# Mutating a minibinder against a Bacillaceae Myb-like domain-containing protein

The target is a Myb-like domain-containing protein from Bacillaceae, or possibly one domain of it: MSITTDQLPESTQDVRKRTYRHWTTLEDRKLKELRQNGMKFKHIAIQLSRTAISVEKRYRKITAPTND

The starting design is a 93-residue minibinder: SLMLRLYAERLTREVYSAVSFDRFKSIVRTLGEEAAEEMAEDIMDDIVDAVQAEILAGYSPGEALRLELILNAVVAEVMNTDLRDYFRRIANQ

Co-folded model of the target and the binder:
């Protein structure tokens, strides 16, 4: 069969419709674990069913140095 | 339950206090709806983190994890149905 002429699937990201879901303590812990193991934010986002932007913002927030 | 209703009302008040309708509308006009929604979500994130920390501090760790899930369901209801639609409609006037 021919080599596919497939374009990148545009609809693979359709599940990014904005629905707000606040982070749980367990999700925060998993995010930190996955990042410490070297996983890129876009892959963490797929695993947690979130956008890459949301994952990166959350990671920065929960790992930010405390004031003092 | 009454506690969950009061939680929902507090979230609504805190978001309204943090995001004026004029400010939200201005961001929609200048940067688009996606940017305005992102701002609202960022503000909601901070509010929920702070308010849930207050509420959950009165519970044991196991109870807090279970209650957290219930409170997050309330957040999702508030943000994804009534509040989001209301802000978006006003901003689009």
């Amino acid at each position: 069969m021919s080599i596919t002429t497939d374009q990148l699937p545009e609809s693979t990201q359709d599940v990014r419709k904005r629905t707000y879901r606040h982070w749980t303590t367990l999700e925060d812990r998993k995010l930190k674990e996955l990042r410490q193991n070297g996983m890129k934010f876009k892959h963490i986002a797929i695993q947690l069913s979130r956008t890459a932007i949301s994952v990166e913002k959350r990671y920065r927030k929960i790992t930010a140095p405390t004031n003092d | 339950s009454l506690m969950l209703r009061l939680y929902a009302e507090r979230l609504t008040r805190e978001v309204y206090s943090a995001v004026s309708f004029d400010r939200f509308k201005s961001i929609v006009r200048t940067l688009g709806e996606e940017a305005a929604e992102e701002m609202a979500e960022d503000i909601m994130d901070d509010i929920v983190d702070a308010v849930q920390a207050e509420i959950l501090a009165g519970y044991s760790p196991g109870e807090a994890l279970r209650l957290e899930l219930i409170l997050n369901a309330v957040v999702a209801e508030v943000m994804n149905t009534d509040l989001r639609d209301y802000f978006r409609r006003i901003a689009n006037q």

The site on the target combines loop residues, including R18, Y20, H22 and T24, with the helical residues T25, K57, R58 and K61. Helix 3 of the binder presents acidic side chains to the basic residues of this site, while helix 4 runs along the target from R18 to T25. Both helices touch the target's Y20.

Nothing here is measured in an experiment: all structures and binding effects are computational predictions. Each round mutates the parent sequence, the best design so far, and is judged against it.

## Round 1: R to S at position 84

Taken on its own, R to S at position 84 appears to disfavor binding in the prediction. In helix 4 of the binder, R84 rests against target R18, placing like charges close together. Serine removes that repulsion but makes no lasting contact.

Elsewhere, binder Q52 gains a hydrogen bond to target H22, while the binder's E38, L65 and N80 lose contacts with target K57, T25 and Y20, respectively. These losses may outweigh the electrostatic relief. The parent sequence keeps R84.

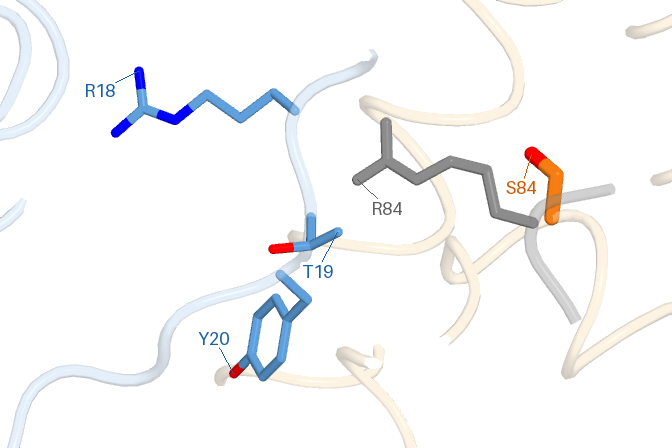
R to S at position 84, with the old side chain in gray, the new one in orange, and target R18, T19 and Y20 in blue. The close-ups each come from a single predicted structure, whose polar contacts are dashed; some don't hold up in repeat predictions, and the text doesn't count them.

## Round 2: D to Q at position 49

If D to Q at position 49 is introduced, binding is predicted to weaken. D49, in binder helix 3, hydrogen-bonds to target H22 and forms salt bridges with target R58 and K61. Glutamine can still make hydrogen bonds, but it is longer and neutral. The variant cannot be placed reliably on the target, so the cost of losing the charge is an inference. D49 stays.

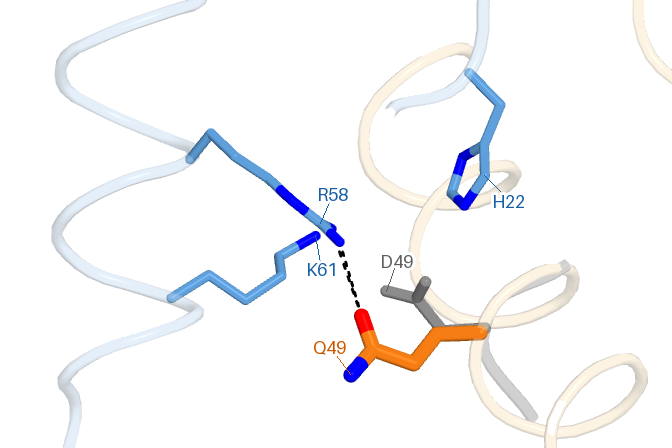
D to Q at position 49, with target H22, R58 and K61.

## Round 3: D to V at position 45 and Q to N at position 52

With D to V at position 45 and Q to N at position 52, affinity is estimated to be higher than that of the parent sequence. Both positions lie in helix 3. Binder D45 touches and hydrogen-bonds to target Y20, whereas valine gives up that bond and lies against both Y20 and H22. Position 52 only grazes target H22 with either side chain.

A nonpolar group plausibly suits these rings, although neither mutation is tested alone. The gain comes despite binder E38 losing its salt bridge to target K57, and binder M44 and N80 losing their packing against Y20. Both mutations enter the parent sequence.

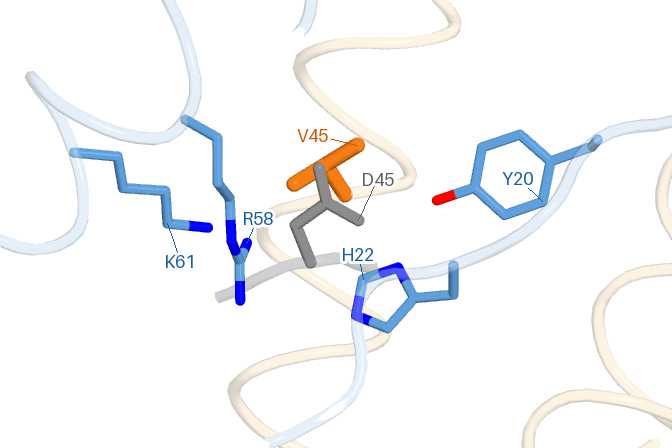
D to V at position 45, with target Y20, H22, R58 and K61.

## Round 4: E to A at position 41 and L to Y at position 65

Incorporating E to A at position 41 and L to Y at position 65 is expected to reduce affinity sharply. In the parent sequence, E41 of helix 3 lies against target Y20, and L65 of helix 4 against target T25 and L26. No dependable binding mode emerges for the variant. Alanine removes charge and contact surface, and tyrosine may be too bulky, so either could be responsible. Neither is kept.

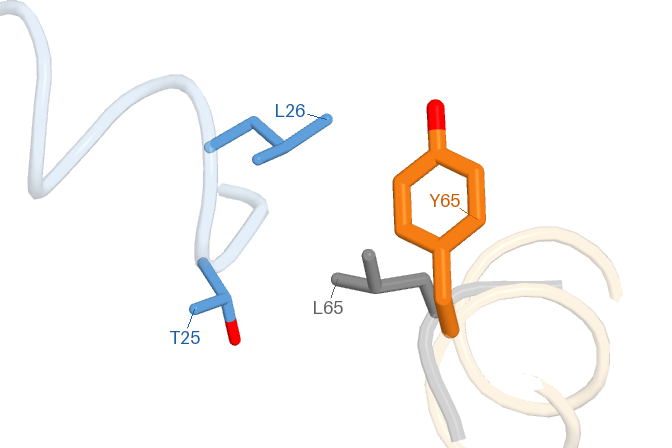
L to Y at position 65, with the variant overlaid on the earlier design's pose beside target T25 and L26.

## Round 5: D to A at position 42 and N to M at position 72

The predicted effect of D to A at position 42 with N to M at position 72 is that binding gets much weaker. Binder D42, in helix 3, forms a salt bridge with target K57. Binder N72, in helix 4, touches target H22 and hydrogen-bonds to the backbone of H22 and W23. Neither replacement can reproduce those polar interactions, which may explain why the variant has no well-defined placement. The individual effects cannot be separated, and both mutations are dropped.

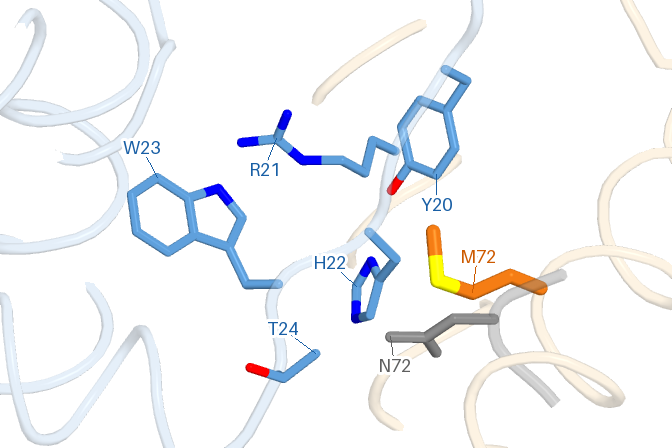
N to M at position 72, with the variant overlaid on the earlier design's pose beside target residues Y20 through T24.

## Round 6: T to E at position 30

By itself, T to E at position 30 appears binding-neutral in the model. This position is in binder helix 2, and neither side chain holds a contact with the target. The binder shifts on the site without a clear benefit, so T30 remains.

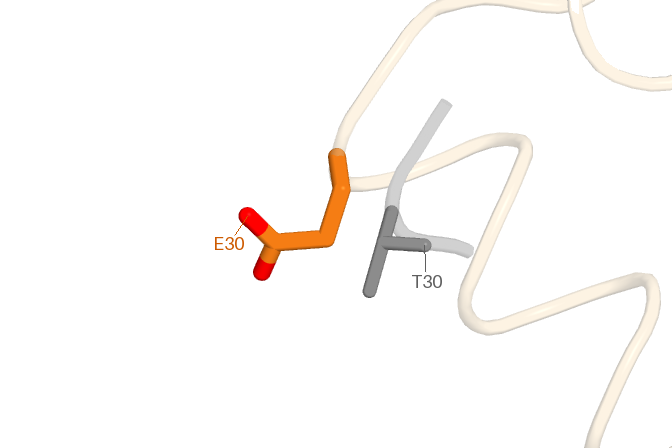
T to E at position 30, with no target residue near enough to draw.

## Round 7: V to A at position 75

If V to A at position 75 is introduced, binding is predicted to improve. V75, in binder helix 4, presses against target Y20, which alanine only brushes. Meanwhile, binder M44 and N80 regain their packing against that tyrosine. The smaller side chain may let the ring settle among its other neighbors, so giving up a direct contact can benefit the wider interface. A75 is carried forward.

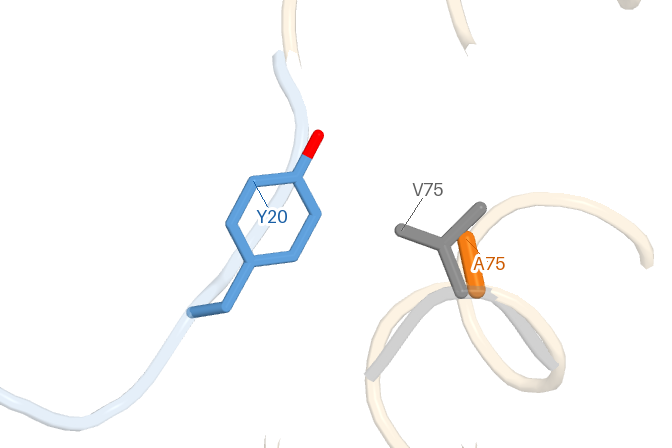
V to A at position 75, with target Y20.

## Round 8: E to S at position 33 and A to D at position 76

With E to S at position 33 and A to D at position 76, affinity is estimated to be far lower than that of the parent sequence. Binder E33, in helix 3, has no stable target contact, and A76, in helix 4, lightly touches target Y20. The variant's placement is uncertain. A larger, charged group beside the tyrosine ring could be costly, but a contribution from position 33 cannot be excluded. The parent sequence is unchanged.

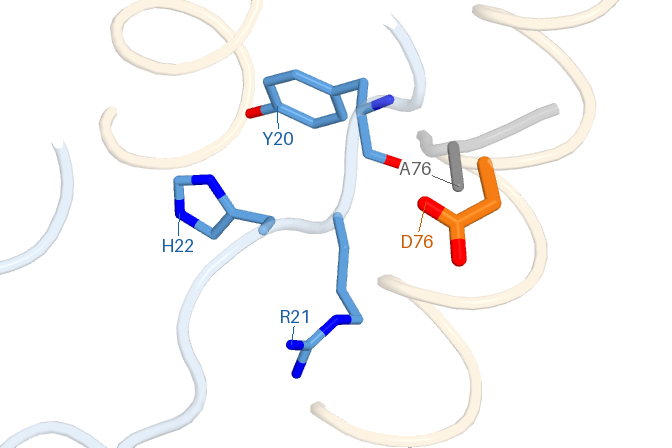
A to D at position 76, with the variant overlaid on the earlier design's pose beside target Y20, R21 and H22.

## Round 9: E to D at position 34

Incorporating E to D at position 34 is expected to leave affinity about the same. E34, in binder helix 3, rests against target K17. Aspartate keeps the charge but is shorter and loses this contact, and binder E41 also stops packing against target Y20. These changes seem to cost little, but without a gain the parent sequence retains E34.

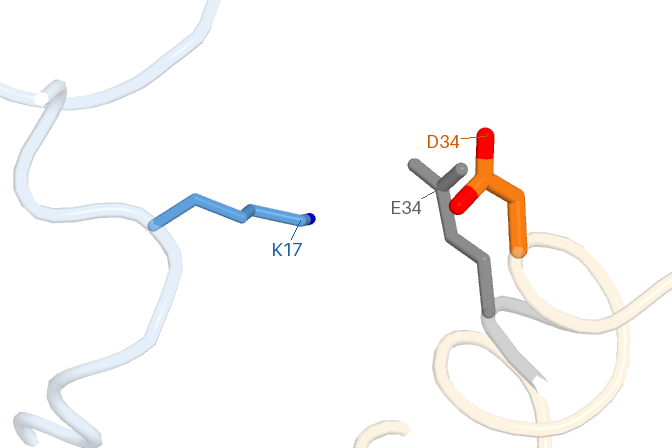
E to D at position 34, with target K17.

## Round 10: D to F at position 82

The computed effect of D to F at position 82 is that binding gets stronger. Neither side chain at this helix 4 position makes a persistent contact with the target, so the contacts do not explain the result. An indirect effect on the binder's own helix or charge is possible. F82 joins the parent sequence.

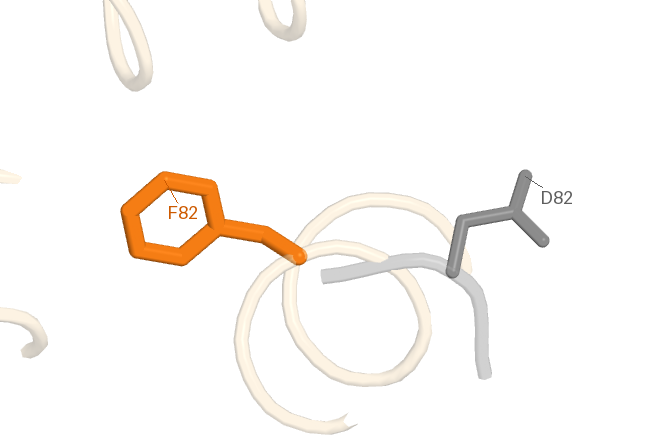
D to F at position 82, with the old binder overlaid on the new pose and no target residue near enough to draw.

## Round 11: E to Q at position 38 and E to K at position 41

Taken together, E to Q at position 38 and E to K at position 41 are predicted to disfavor binding strongly. In binder helix 3, E38 skims target R18, while E41 forms a salt bridge with it and lies against target Y20. The variant docks differently, with Q38 faintly touching target M39 and Q47, and K41 just reaching Q47.

Neutralizing one acid and reversing the other probably makes this face a poor match for the arginine, though the share of each is unknown. Neither mutation is retained.

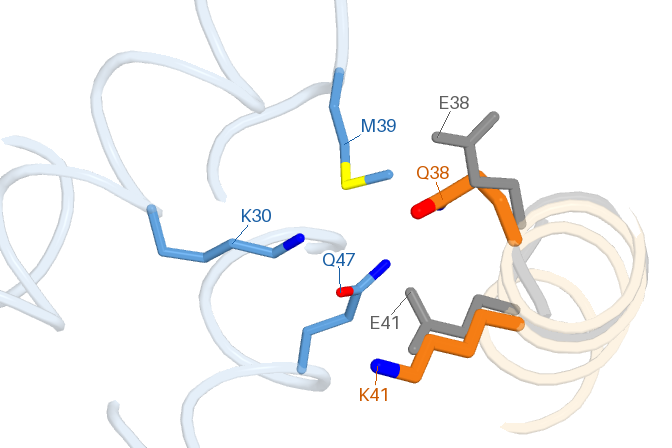
E to Q at position 38 and E to K at position 41, with the old binder overlaid on the new pose beside target K30, M39 and Q47.

## Round 12: M to D at position 79

If M to D at position 79 is introduced, binding is expected to weaken greatly. M79, in binder helix 4, lays a flexible, nonpolar side chain against target Y20. Aspartate is short and prefers to stay hydrated, so it is probably a poor partner for the ring. Modelling yields no trustworthy arrangement of the complex, and M79 stays.

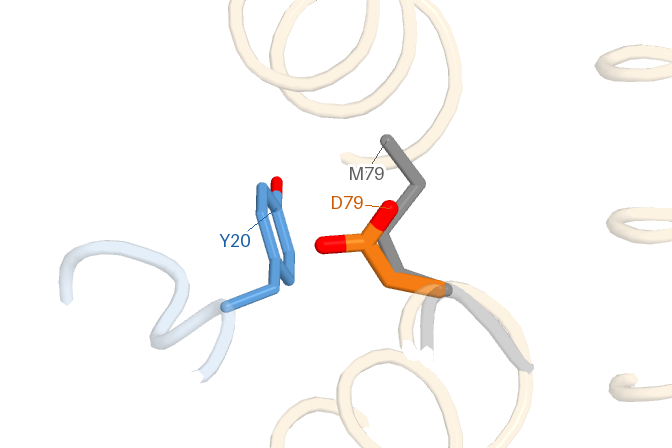
M to D at position 79, with the variant overlaid on the earlier design's pose beside target Y20.

## Round 13: D to N at position 49

With D to N at position 49, affinity is estimated to be far below that of the parent sequence. Binder D49 still links target H22, R58 and K61, whereas the variant finds no reliable placement. Asparagine nearly matches aspartate in shape but lacks its charge. Alongside the glutamine of round 2, this suggests that hydrogen-bonding ability is insufficient here and the negative charge matters. D49 is kept.

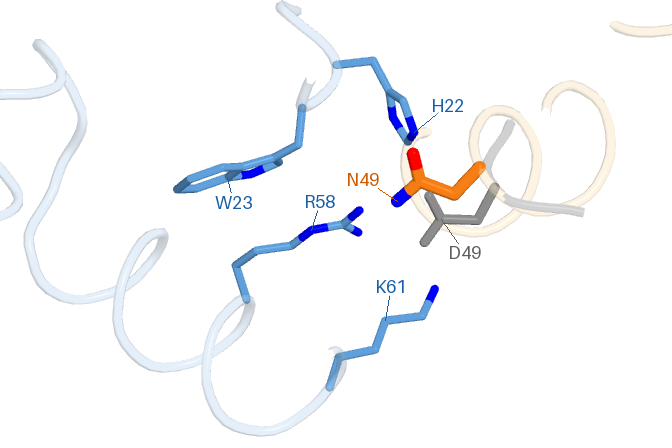
D to N at position 49, with the variant overlaid on the earlier design's pose beside target H22, W23, R58 and K61.

## Round 14: E to I at position 68

Incorporating E to I at position 68 is predicted to reduce affinity substantially. E68, in binder helix 4, sits against target T24 and T25 and hydrogen-bonds to both the backbone and side chain of T25. Isoleucine cannot make those bonds and holds no regular contact with the target.

Binder L65 also loses touch with T25. Binder V45 gains a backbone hydrogen bond with target Y20 and A75 now packs against it, but this apparently fails to compensate. E68 remains.

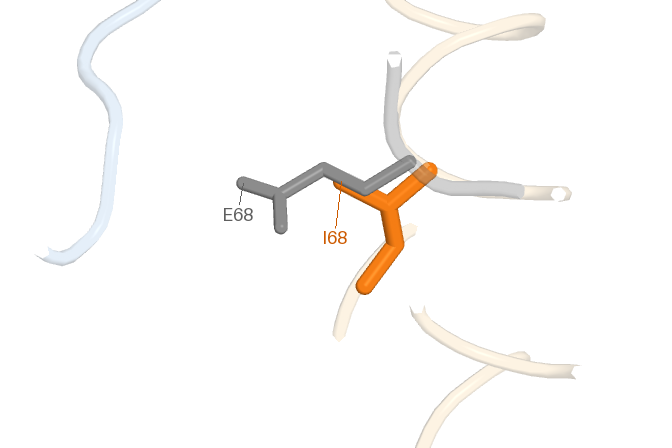
E to I at position 68, with the old binder overlaid on the new pose and no target residue near enough to draw.

## Round 15: A to V at position 76

The modelled effect of A to V at position 76 is that binding gets much weaker. In helix 4, valine makes fuller contact with target Y20 than alanine does. Binder L65 also gains contact with target L26, and binder F87 with target R16.

These added contacts do not account for the decline. One possibility, also consistent with the aspartate of round 8, is that position 76 has little room for anything larger than alanine. The parent sequence keeps A76.

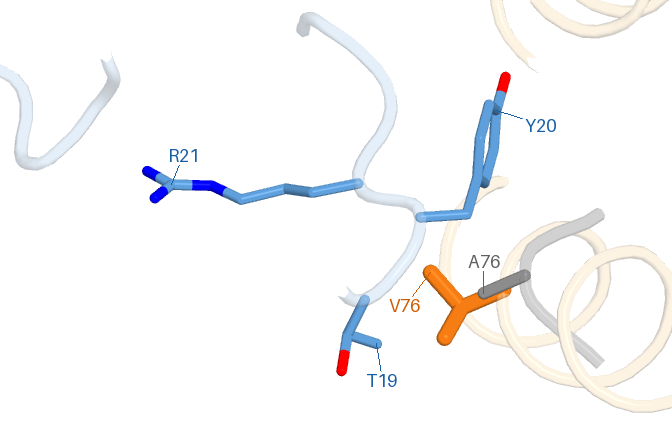
A to V at position 76, with target T19, Y20 and R21.

## Round 16: E to S at position 41 and V to I at position 48

As a pair, E to S at position 41 and V to I at position 48 appear in the prediction to disfavor binding heavily. In helix 3, serine loses both the salt bridge to target R18 and the packing against target Y20, while isoleucine preserves valine's contact with target H22. Binder E38 gains a salt bridge to target K57, and binder M44 loses its packing against Y20.

Every variant that replaces E41 fares much worse, which points toward that position, but each also carries a second mutation. Both mutations are discarded.

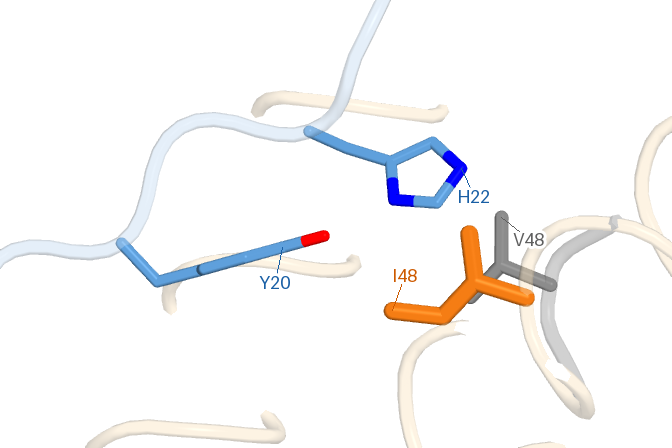
V to I at position 48, with target Y20 and H22.

## Round 17: E to Q at position 37

If E to Q at position 37 is introduced, binding is predicted to stay about the same. E37, in binder helix 3, forms a salt bridge with target R18 in the starting design, but in the current parent sequence it only grazes that residue, as does glutamine. Its charge may matter little while binder E41 pairs with R18. The mutation is not adopted.

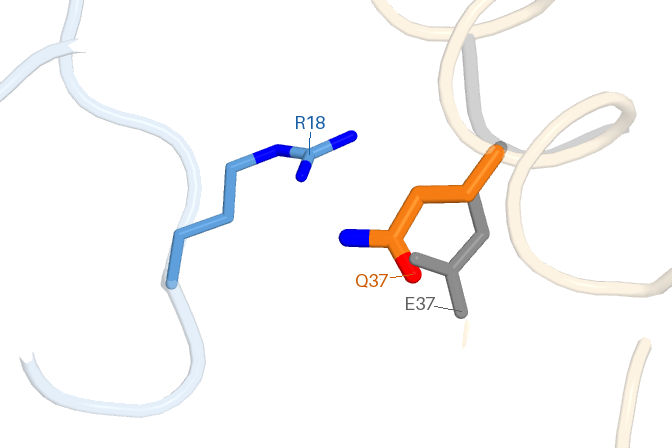
E to Q at position 37, with target R18.

## The resulting design

The best design overall is the parent sequence established in round 10: SLMLRLYAERLTREVYSAVSFDRFKSIVRTLGEEAAEEMAEDIMVDIVDAVNAEILAGYSPGEALRLELILNAVAAEVMNTFLRDYFRRIANQ

It carries D to V at position 45, Q to N at position 52, V to A at position 75 and D to F at position 82. Its predicted binding is far better than that of the starting design, and its interface is modelled with confidence.

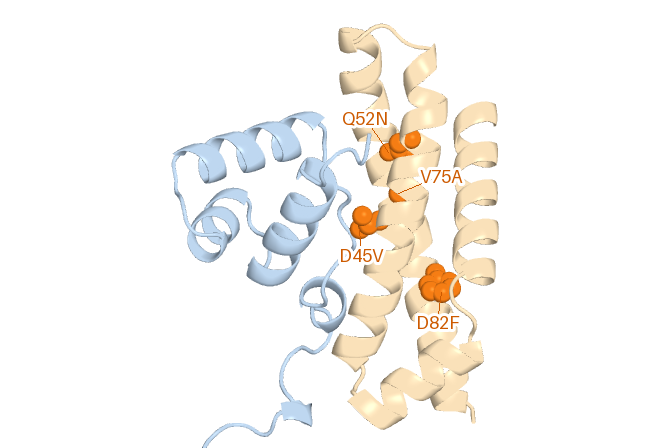
The whole final complex, with the target in pale blue, the binder in pale orange, and side chains that differ from the start as orange spheres.

## What this target wants from a binder

The predictions favor an acidic face on helix 3, with binder E41 opposite target R18, D42 opposite K57, D46 opposite K61, and D49 reaching H22, R58 and K61. The case is clearest for D49, where both neutral amides lower predicted affinity. Support for E41 and D42 comes from paired mutations, and D46 is untested.

Around target Y20 and H22, the predictions favor nonpolar side chains of suitable size. Binder M44, V45 and M79 meet the tyrosine, while V45 and V48 meet the histidine. Alanine is preferred over valine at binder positions 75 and 76. Also on helix 4, E68 supplies hydrogen bonds to target T25, with L65 packed alongside and N72 against target H22, although those last two positions are never mutated alone. Binder F82 helps for reasons the contacts do not reveal.

The changes to avoid, on this computed evidence, are neutralizing D49, replacing E68 with a nonpolar residue, putting an acid at position 79, enlarging A76 and, with less certainty, removing the acids at positions 41 and 42.